# Editing a nanobody against a nucleotidyltransferase domain-containing protein

A phenylalanine on a strand of the target lies amid the binding site, with a helix bearing leucine, isoleucine and arginine to one side and acidic loops nearby. The target is a nucleotidyltransferase domain-containing protein from Eubacteriales, possibly a single domain of it, and the binder is a 126-residue nanobody. Every structure and outcome here is computed, and none has been checked by experiment.

Target sequence: MMFGINKKILDEIVYILSTDENIVNAYIFGSRARGDFKDYSDIDIALFVEDGNRSSTIAVDINEINCIYKFDIVMIKESTTKELLDNIRRDGVKIYQRS

Starting nanobody: QVQLVESGGGSVQAGGSLRLSCAASGNIDDIKTMGWFRQAPGKEREGVAALITGFDATYYADSVKGRFTVSLDNAKNTVYLQMNSLKPEDTALYYCAASDPILGSSWNKEEKYAYWGQGTQVTVSA

The predicted pose of the binder on its target:
């Protein structure tokens, strides 16, 4: 069970990401990626996108998955802080790459 | 202060391959986007490919998708452009460029890049 996430739920997240060509790739970061999570920890997902100004249903679709997990989805933009980027670079695990 | 030095240019027949290299040095820890541009004689300089450092997020001009691949070797601080299935239309002076911010949809906007190499010539004969 990677990241403490049920495999079916992880597969569903990846499938949702694959439905939007604007998503270049995605990383799980934070405690779920480090392995120091609690059962109630949010699942932090960073999205790299081709067009940061395009509206997207990805966050809504992921949050509508029938599961006990709470998701915190962050779209990486030009304004994203160095601190956040460094945290993802240090600890992040890639879960999706656009083909 | 960032210095970029391109290499790997040359002459090749159509259908051939070349790999360009861009060695980066200096204060590179804050560089978040690296890209390749090209300028053919009499044309405007255009974006070819770019990547977000450390994240494998890559971007390509439509004219090169499926033929060119941009990659980064962090250990060598070197960005590569693997160019396959080359066409005469790919003949140009190729530049490496770097930007402090993540650019995303602006990856092909040359005015967003603060640091530039001197360029390396690629010539593709029919």
């Amino acid at each position: 069970m990677m990241f403490g996430i049920n495999k079916k739920i992880l597969d569903e997240i990846v499938y949702i990401l694959s439905t939007d060509e604007n998503i270049v790739n995605a990383y799980i970061f934070g405690s779920r990626a480090r392995g120091d999570f609690k059962d109630y920890s949010d699942i932090d997902i960073a999205l790299f996108v081709e067009d940061g100004n395009r509206s997207s249903t990805i966050a809504v679709d992921i949050n509508e998955i029938n599961c006990i997990y709470k998701f915190d989805i962050v779209m990486i933009k030009e304004s994203t802080t160095k601190e956040l980027l460094d945290n993802i670079r240090r600890d992040g695990v890639k879960i999706y790459q656009r083909s | 202060q960032v210095q970029l030095v391109e290499s790997g240019g040359g002459s090749v027949q159509a259908g051939g391959s070349l790999r360009l290299s861009c060695a980066a040095s200096g204060n590179i820890d804050d560089i978040k986007t690296m890209g390749w541009f090209r300028q053919a004689p009499g044309k405007e300089r255009e974006g070819v490919a770019a990547l977000i450092t450390g994240f494998d997020a890559t971007y390509y001009a439509d004219s090169v998708k499926g033929r060119f691949t941009v990659s980064l070797d962090n250990a060598k601080n070197t960005v590569y452009l693997q160019m396959n299935s080359l066409k005469p239309e790919d003949t140009a002076l190729y530049y490496c460029a770097a930007s402090d911010p993540i650019l995303g949809s602006s990856w092909n906007k040359e005015e967003k890049y603060a640091y530039w190499g001197q360029g390396t010539q690629v010539t593709v004969s029919a």

Numbering runs sequentially along each chain and follows no antibody scheme. At the start, the binder's CDR2 loop sets F55 and A57 against that phenylalanine, target F48, while its CDR3 loop reaches target E50, E78 and L85. All edits are in the binder. Each design is built from and compared with the reference, the best design so far, which is initially the starting nanobody.

## 1. I52L/T58S

Does I52L/T58S improve predicted binding to the target? No, it is neither better nor worse, and the reference stands.

In CDR2, L52 packs against target F48, which isoleucine only grazes, but binder A57 loses its own contact with that ring. One hydrophobic contact may simply replace another. Position 58 just brushes target V24 and R98 as either threonine or serine.

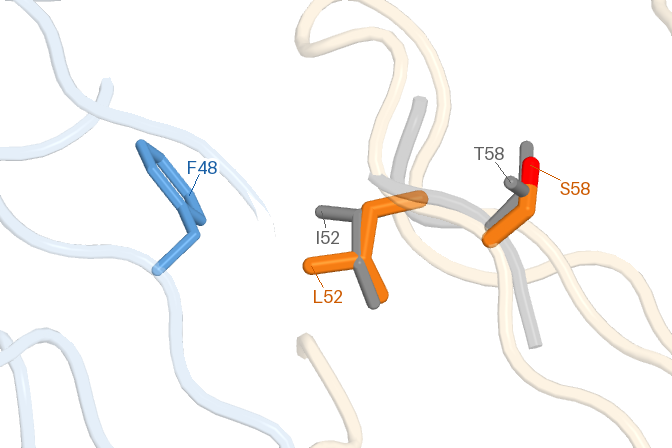
I52L/T58S beside target F48, with old side chains in gray, new ones in orange and target residues in blue. Each close-up shows one of several predicted models, with close polar atoms joined by dashes; only those that persist from model to model count as bonds in the text.

## 2. I52V/F55L

Could you tell me whether I52V/F55L raises affinity? No, predicted affinity drops sharply, and the edits are discarded.

The design has no reliable bound structure. In the reference, binder F55 nestles among target Y27, F48, L85, I88 and R89, whereas I52 is peripheral. Losing the broad aromatic ring is the likelier cause, though this pair alone cannot establish that.

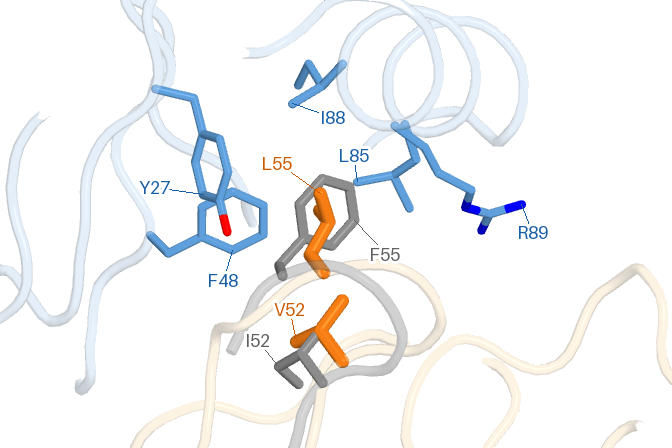
I52V/F55L with target Y27, F48, L85, I88 and R89.

## 3. I102W/S105R

A quick check on I102W/S105R: gain, loss or wash? A large predicted loss, so the reference stays.

In the reference's CDR3, I102 rests on target L85, and S105 makes a backbone-to-backbone hydrogen bond with target E50. The edited nanobody cannot be placed with confidence. Both replacements are much bulkier and may crowd the loop, but either could be responsible.

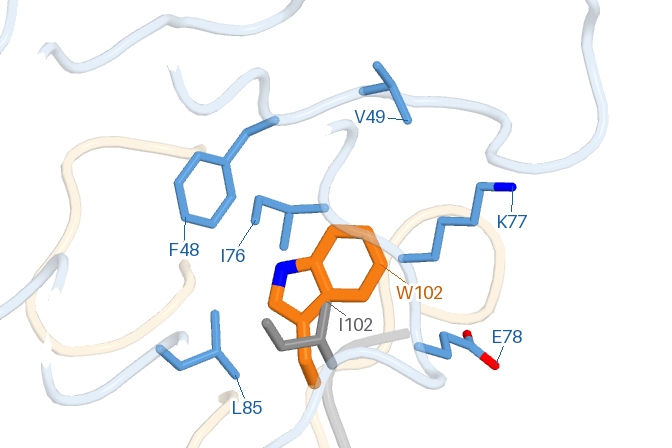
I102W with target F48, V49, I76, K77, E78 and L85.

## 4. I52V/Y59F

Is I52V/Y59F an improvement? No, modelled binding is about the same, and neither edit is kept.

Binder V52 skims target F48 just as isoleucine does. In CDR2, F59 keeps the tyrosine's packing against target E50 but loses target V24. The ring appears to do the job without its hydroxyl.

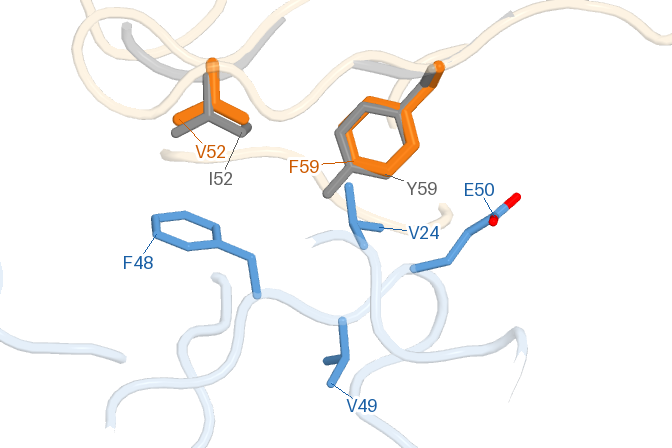
I52V/Y59F with target V24, F48, V49 and E50.

## 5. T53S

Would T53S strengthen binding? No, predicted affinity holds steady, and threonine stays.

The backbone of binder T53, in CDR2, hydrogen-bonds to target R89, while S53 has no persistent contact. That bond apparently contributes little here.

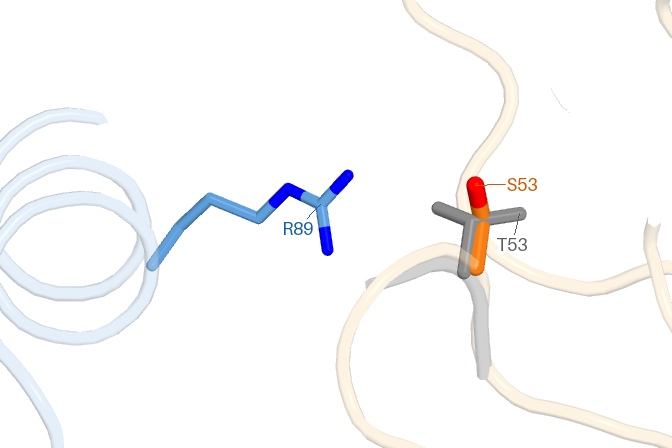
T53S beside target R89.

## 6. A57Y

Is A57Y a gain, a loss or a wash? It is a heavy predicted loss and is dropped.

Binder A57 presses its methyl group against target F48. With tyrosine there, no convincing complex emerges. Since this is the only edit, the position probably lacks room for a large ring.

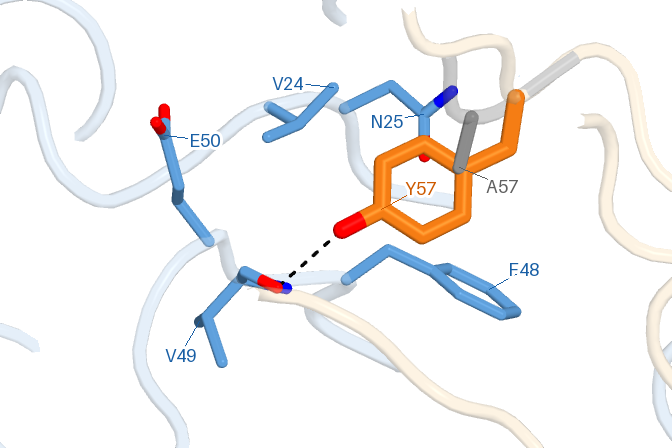
A57Y with target V24, N25, F48, V49 and E50.

## 7. D30S

Does D30S make a better binder? No, it is predicted to be neither better nor worse, leaving the reference unchanged.

In CDR1, D30 only brushes target K82, and serine makes no lasting contact. Opposite charges in such loose, peripheral contact seem to be worth little.

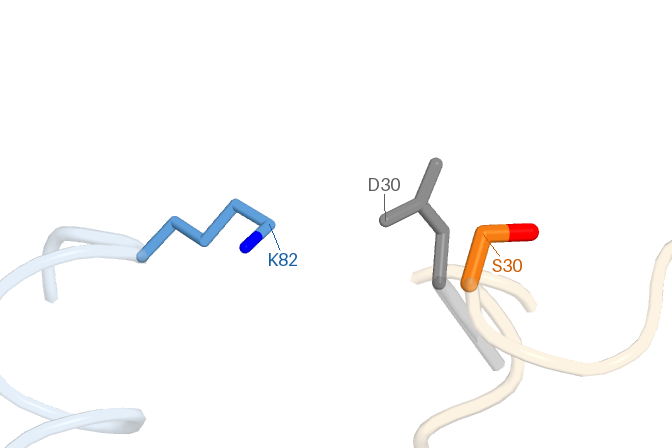
D30S beside target K82.

## 8. I102P/S105G

Can you say whether I102P/S105G improves affinity? Yes, predicted affinity improves, and this design becomes the reference.

Binder P102 keeps the isoleucine's contact with target L85 and adds target I76 and E78. Binder G105 retains the backbone bond to target E50, which needs no side chain. Elsewhere, binder L103 now packs against target E78, and binder D30 settles against target K82 in a salt bridge.

Proline restricts a backbone and glycine frees it, so together they may let CDR3 sit more snugly. Neither can take the credit alone.

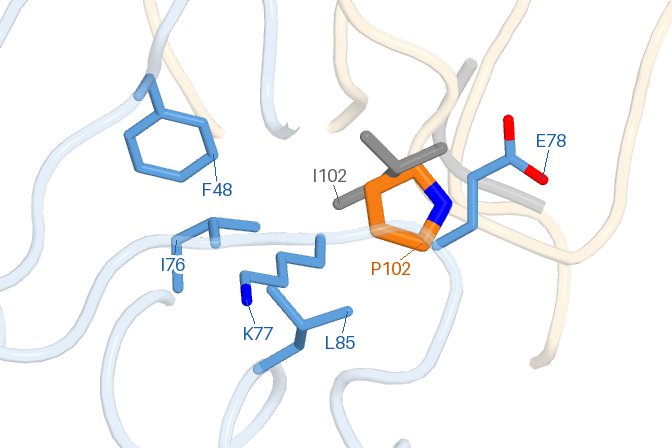
I102P with target F48, I76, K77, E78 and L85.

## 9. I52V

What of I52V by itself: gain, loss or wash? A predicted wash, so isoleucine remains.

In the current reference, binder I52 packs against target F48, and valine does likewise. Isoleucine, leucine and valine all seem acceptable here, which points further toward F55L as the trouble in design 2.

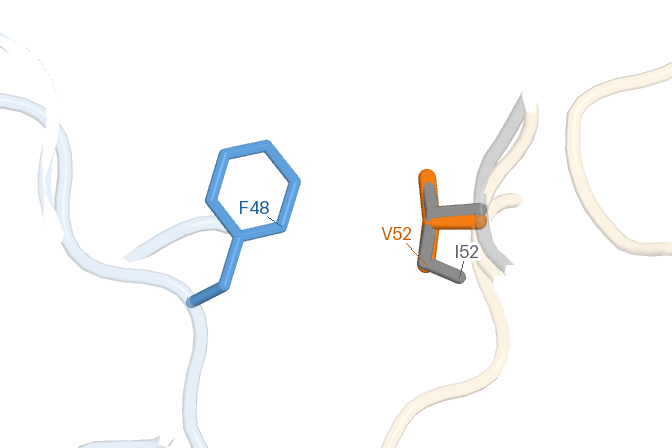
I52V beside target F48.

## 10. D56T/Y59I

Does D56T/Y59I represent an improvement? No, it is a severe regression in predicted binding and is set aside.

In the reference, binder D56 forms a salt bridge with target K94 and bonds through its backbone to target N25 and Y27. Binder Y59 lies against target V24 and E50 and hydrogen-bonds to the backbone of target V49. The edits remove a charge and an aromatic ring together, and no dependable binding mode remains. Either loss could explain it.

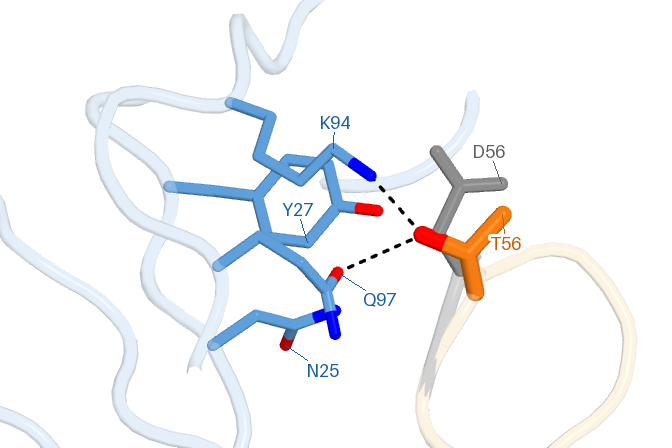
D56T with target N25, Y27, K94 and Q97.

## 11. F55D/D56T

Might F55D/D56T increase affinity? No, computed affinity falls steeply, and the reference holds.

Binder F55 ordinarily packs among target Y27, F48, I88 and R89. Aspartate would bring a charge into this largely nonpolar pocket, while T56 cannot form the salt bridge to target K94. The design has no trustworthy placement, and shifting the acid one position along evidently does not make up for what is removed.

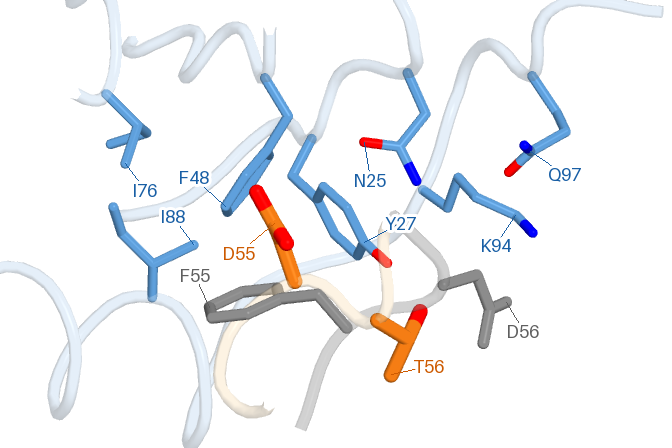
F55D/D56T laid onto the earlier design's pose, with target N25, Y27, F48, I76, I88, K94 and Q97.

## 12. F55I

Gain, loss or wash for F55I? A large predicted loss, so phenylalanine is retained.

This edit isolates binder position 55, and again no reliable complex forms. Isoleucine is hydrophobic, but it is smaller and branches near the backbone. The pocket around target Y27 and F48 seems to need the flat shape and reach of phenylalanine as well as its nonpolar character.

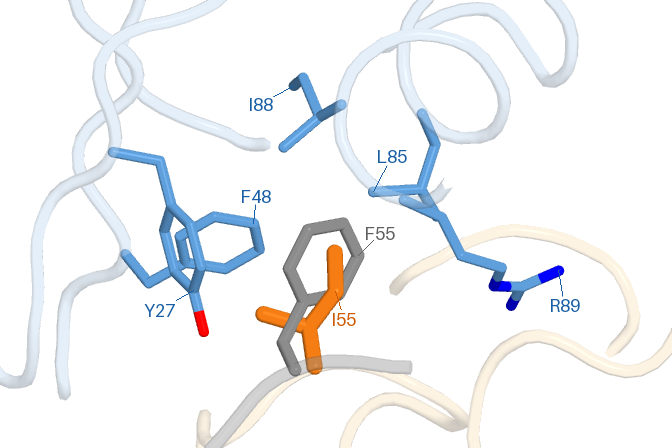
F55I with target Y27, F48, L85, I88 and R89.

## 13. K32Q

Does K32Q improve binding? Yes, the predicted improvement is large, and this design is the new reference.

In CDR1, K32 packs against target L85 and R89, putting its positive charge close to the arginine's. Glutamine keeps the L85 contact and hydrogen-bonds to R89. Replacing a repulsion with a neutral polar partner probably explains the gain, which comes even though binder D30 loses its salt bridge to target K82.

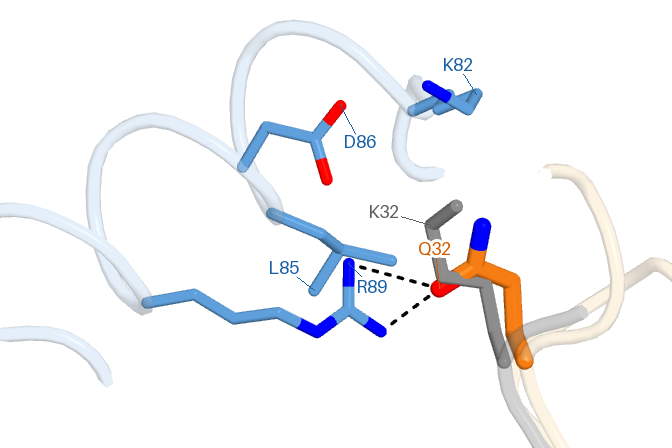
K32Q with target K82, L85, D86 and R89.

## 14. P101R/G104P

Could you tell me whether P101R/G104P helps affinity? Yes, predicted affinity rises, and both edits enter the reference.

In CDR3, R101 packs against target E78 as proline does and adds a hydrogen bond to its backbone. Binder G104 hardly reaches target V49 and E50, whereas P104 lies against target V49, G52 and K77. Binder K112 also gains packing on target E78, while binder Y59 loses target V24.

The loop appears to cover more of the target and may be stiffer at 104, though the two contributions cannot be separated.

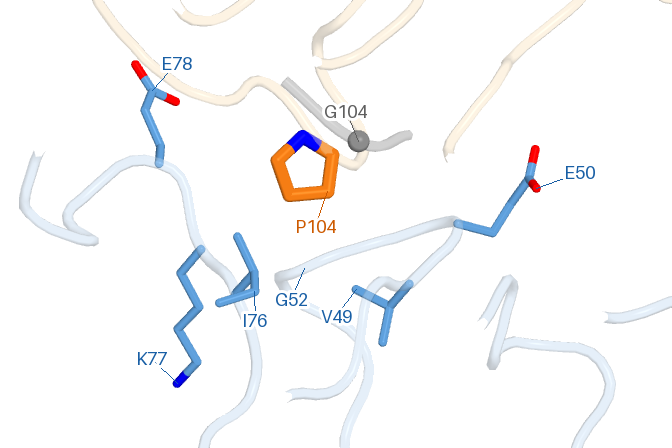
G104P with target V49, E50, G52, I76, K77 and E78.

## 15. I31V/Y59F

A quick check on I31V/Y59F: gain, loss or wash? A predicted wash, and the edits go no further.

Position 31, in CDR1, only grazes target R89 with either side chain. Binder F59 stays against target E50 but lacks the hydroxyl to bond with the backbone of target V49, and binder D30 loses its packing on target K82. As in design 4, the hydroxyl looks dispensable.

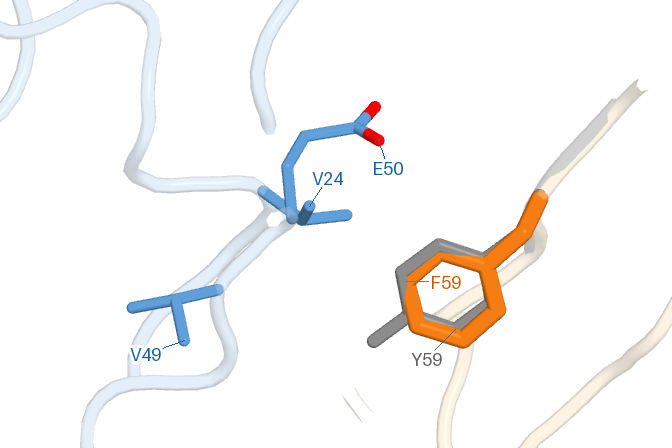
Y59F with target V24, V49 and E50.

## 16. Q32E/K109R

Is Q32E/K109R a step forward? No, it is a regression in modelled binding, and the reference is unchanged.

Binder E32 keeps its contact with target L85 and turns the hydrogen bond with target R89 into a salt bridge, but it also sits near the negative charge of target D86. Binder P102 loses target I76. Position 109, in CDR3, makes no sustained contact as lysine or arginine, so suspicion falls on Q32E, without proof. With both charges on the target helix, a neutral residue may suit position 32 better than either lysine or glutamate.

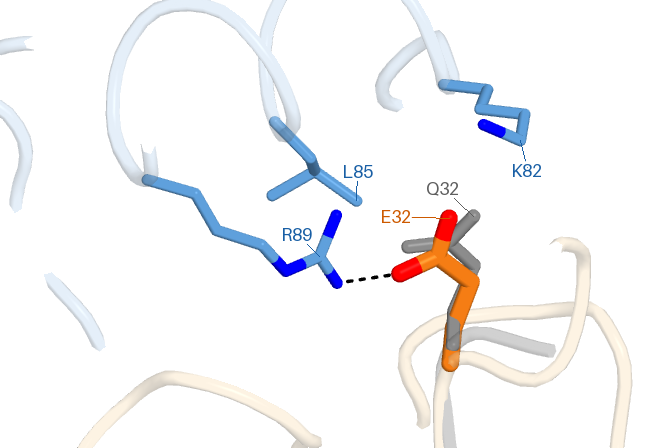
Q32E with target K82, L85 and R89.

## 17. P102F/P104D

Would P102F/P104D improve affinity? No, predicted affinity drops a long way, and both prolines stay.

Binder F102 keeps target I76, E78 and L85 and adds target F48 and K77. However, binder D104 gives up the proline's packing on target V49, G52 and K77 and brings a negative charge near target E78. Binder D30, Q32 and I52 also lose their packing on target K82, L85 and F48, respectively. The bulky ring may displace other loops, or the aspartate may be repelled. Extra contacts at one position do not ensure a better interface.

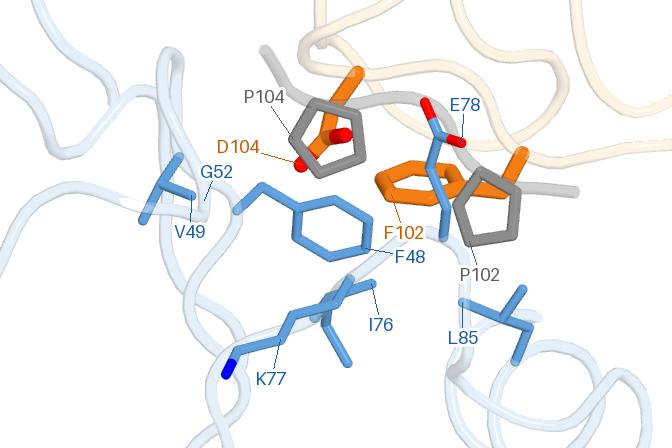
P102F/P104D with target F48, V49, G52, I76, K77, E78 and L85.

## 18. T53V/N108S

Is T53V/N108S a gain, a loss or a wash? It is a predicted wash and is not carried forward.

In this reference, binder T53 bonds to target R89 through both backbone and hydroxyl. Valine has a similar shape and keeps only the backbone bond, at no evident cost. Position 108, in CDR3, has no stable contact before or after.

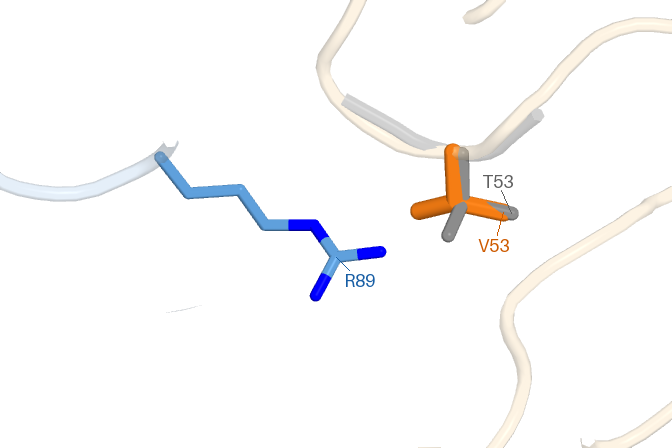
T53V beside target R89.

## 19. F55Y/P104Y

Does F55Y/P104Y improve binding to the target? No, it is a major predicted regression, and the edits are rejected.

The design yields no credible bound structure. Binder Y55 would add a hydroxyl to a ring enclosed by target Y27, F48, L85, I88 and R89. Binder Y104 would put a large side chain where proline fits against target V49, G52 and K77. Either could disrupt the fit.

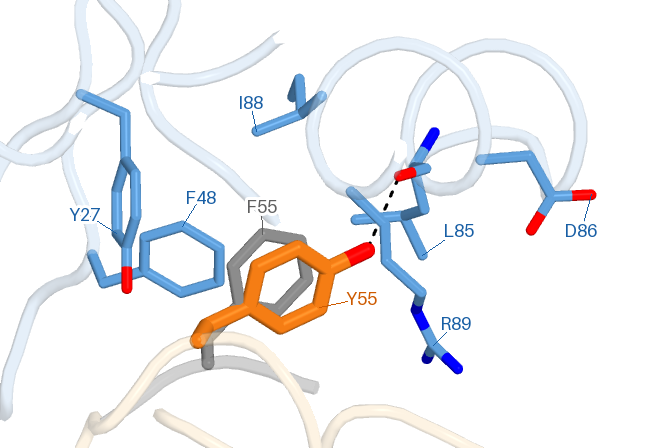
F55Y with target Y27, F48, L85, D86, I88 and R89.

## What the target wants

The best overall is design 14, which carries K32Q/P101R/I102P/G104P/S105G. It has a confidently modelled interface and is predicted to bind far better than the starting nanobody.

Final sequence: QVQLVESGGGSVQAGGSLRLSCAASGNIDDIQTMGWFRQAPGKEREGVAALITGFDATYYADSVKGRFTVSLDNAKNTVYLQMNSLKPEDTALYYCAASDRPLPGSWNKEEKYAYWGQGTQVTVSA

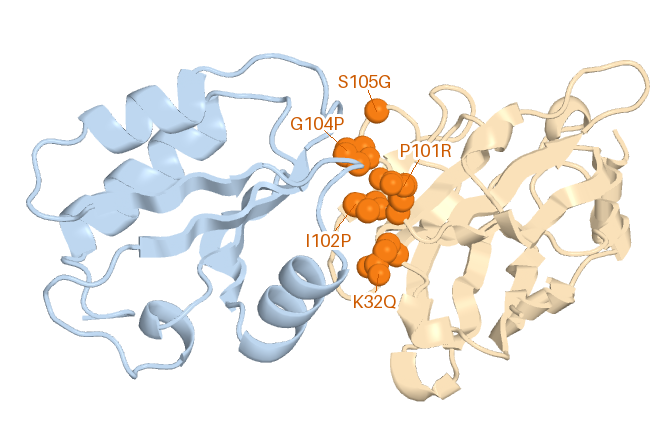
The whole final complex, with the target in pale blue, the binder in pale orange and side chains that differ from the start as orange spheres.

In CDR2, the predictions favor phenylalanine at 55, in the pocket around target Y27 and F48, and a small residue at 57. They support keeping D56 opposite target K94 and an aromatic ring at 59 against target E50, although those features are only ever removed alongside other edits.

In CDR1, they favor neutral, polar glutamine at 32, which packs against target L85 and bonds to target R89 without adding a charge near R89 or D86.

In CDR3, they favor two pairs of edits. One is proline at 102, against target I76, E78 and L85, with glycine at 105, whose backbone bonds to target E50. The other is arginine at 101, bonding to the backbone of target E78, with proline at 104, against target V49, G52 and K77.

The modest substitutions tried at binder positions 30, 31, 52, 53, 58 and 108 make little predicted difference. What the predictions discourage is replacing F55 or putting bulk at 57 and, less certainly, placing a charge at 32, large side chains at 102, 104 or 105, or an acid near target E78.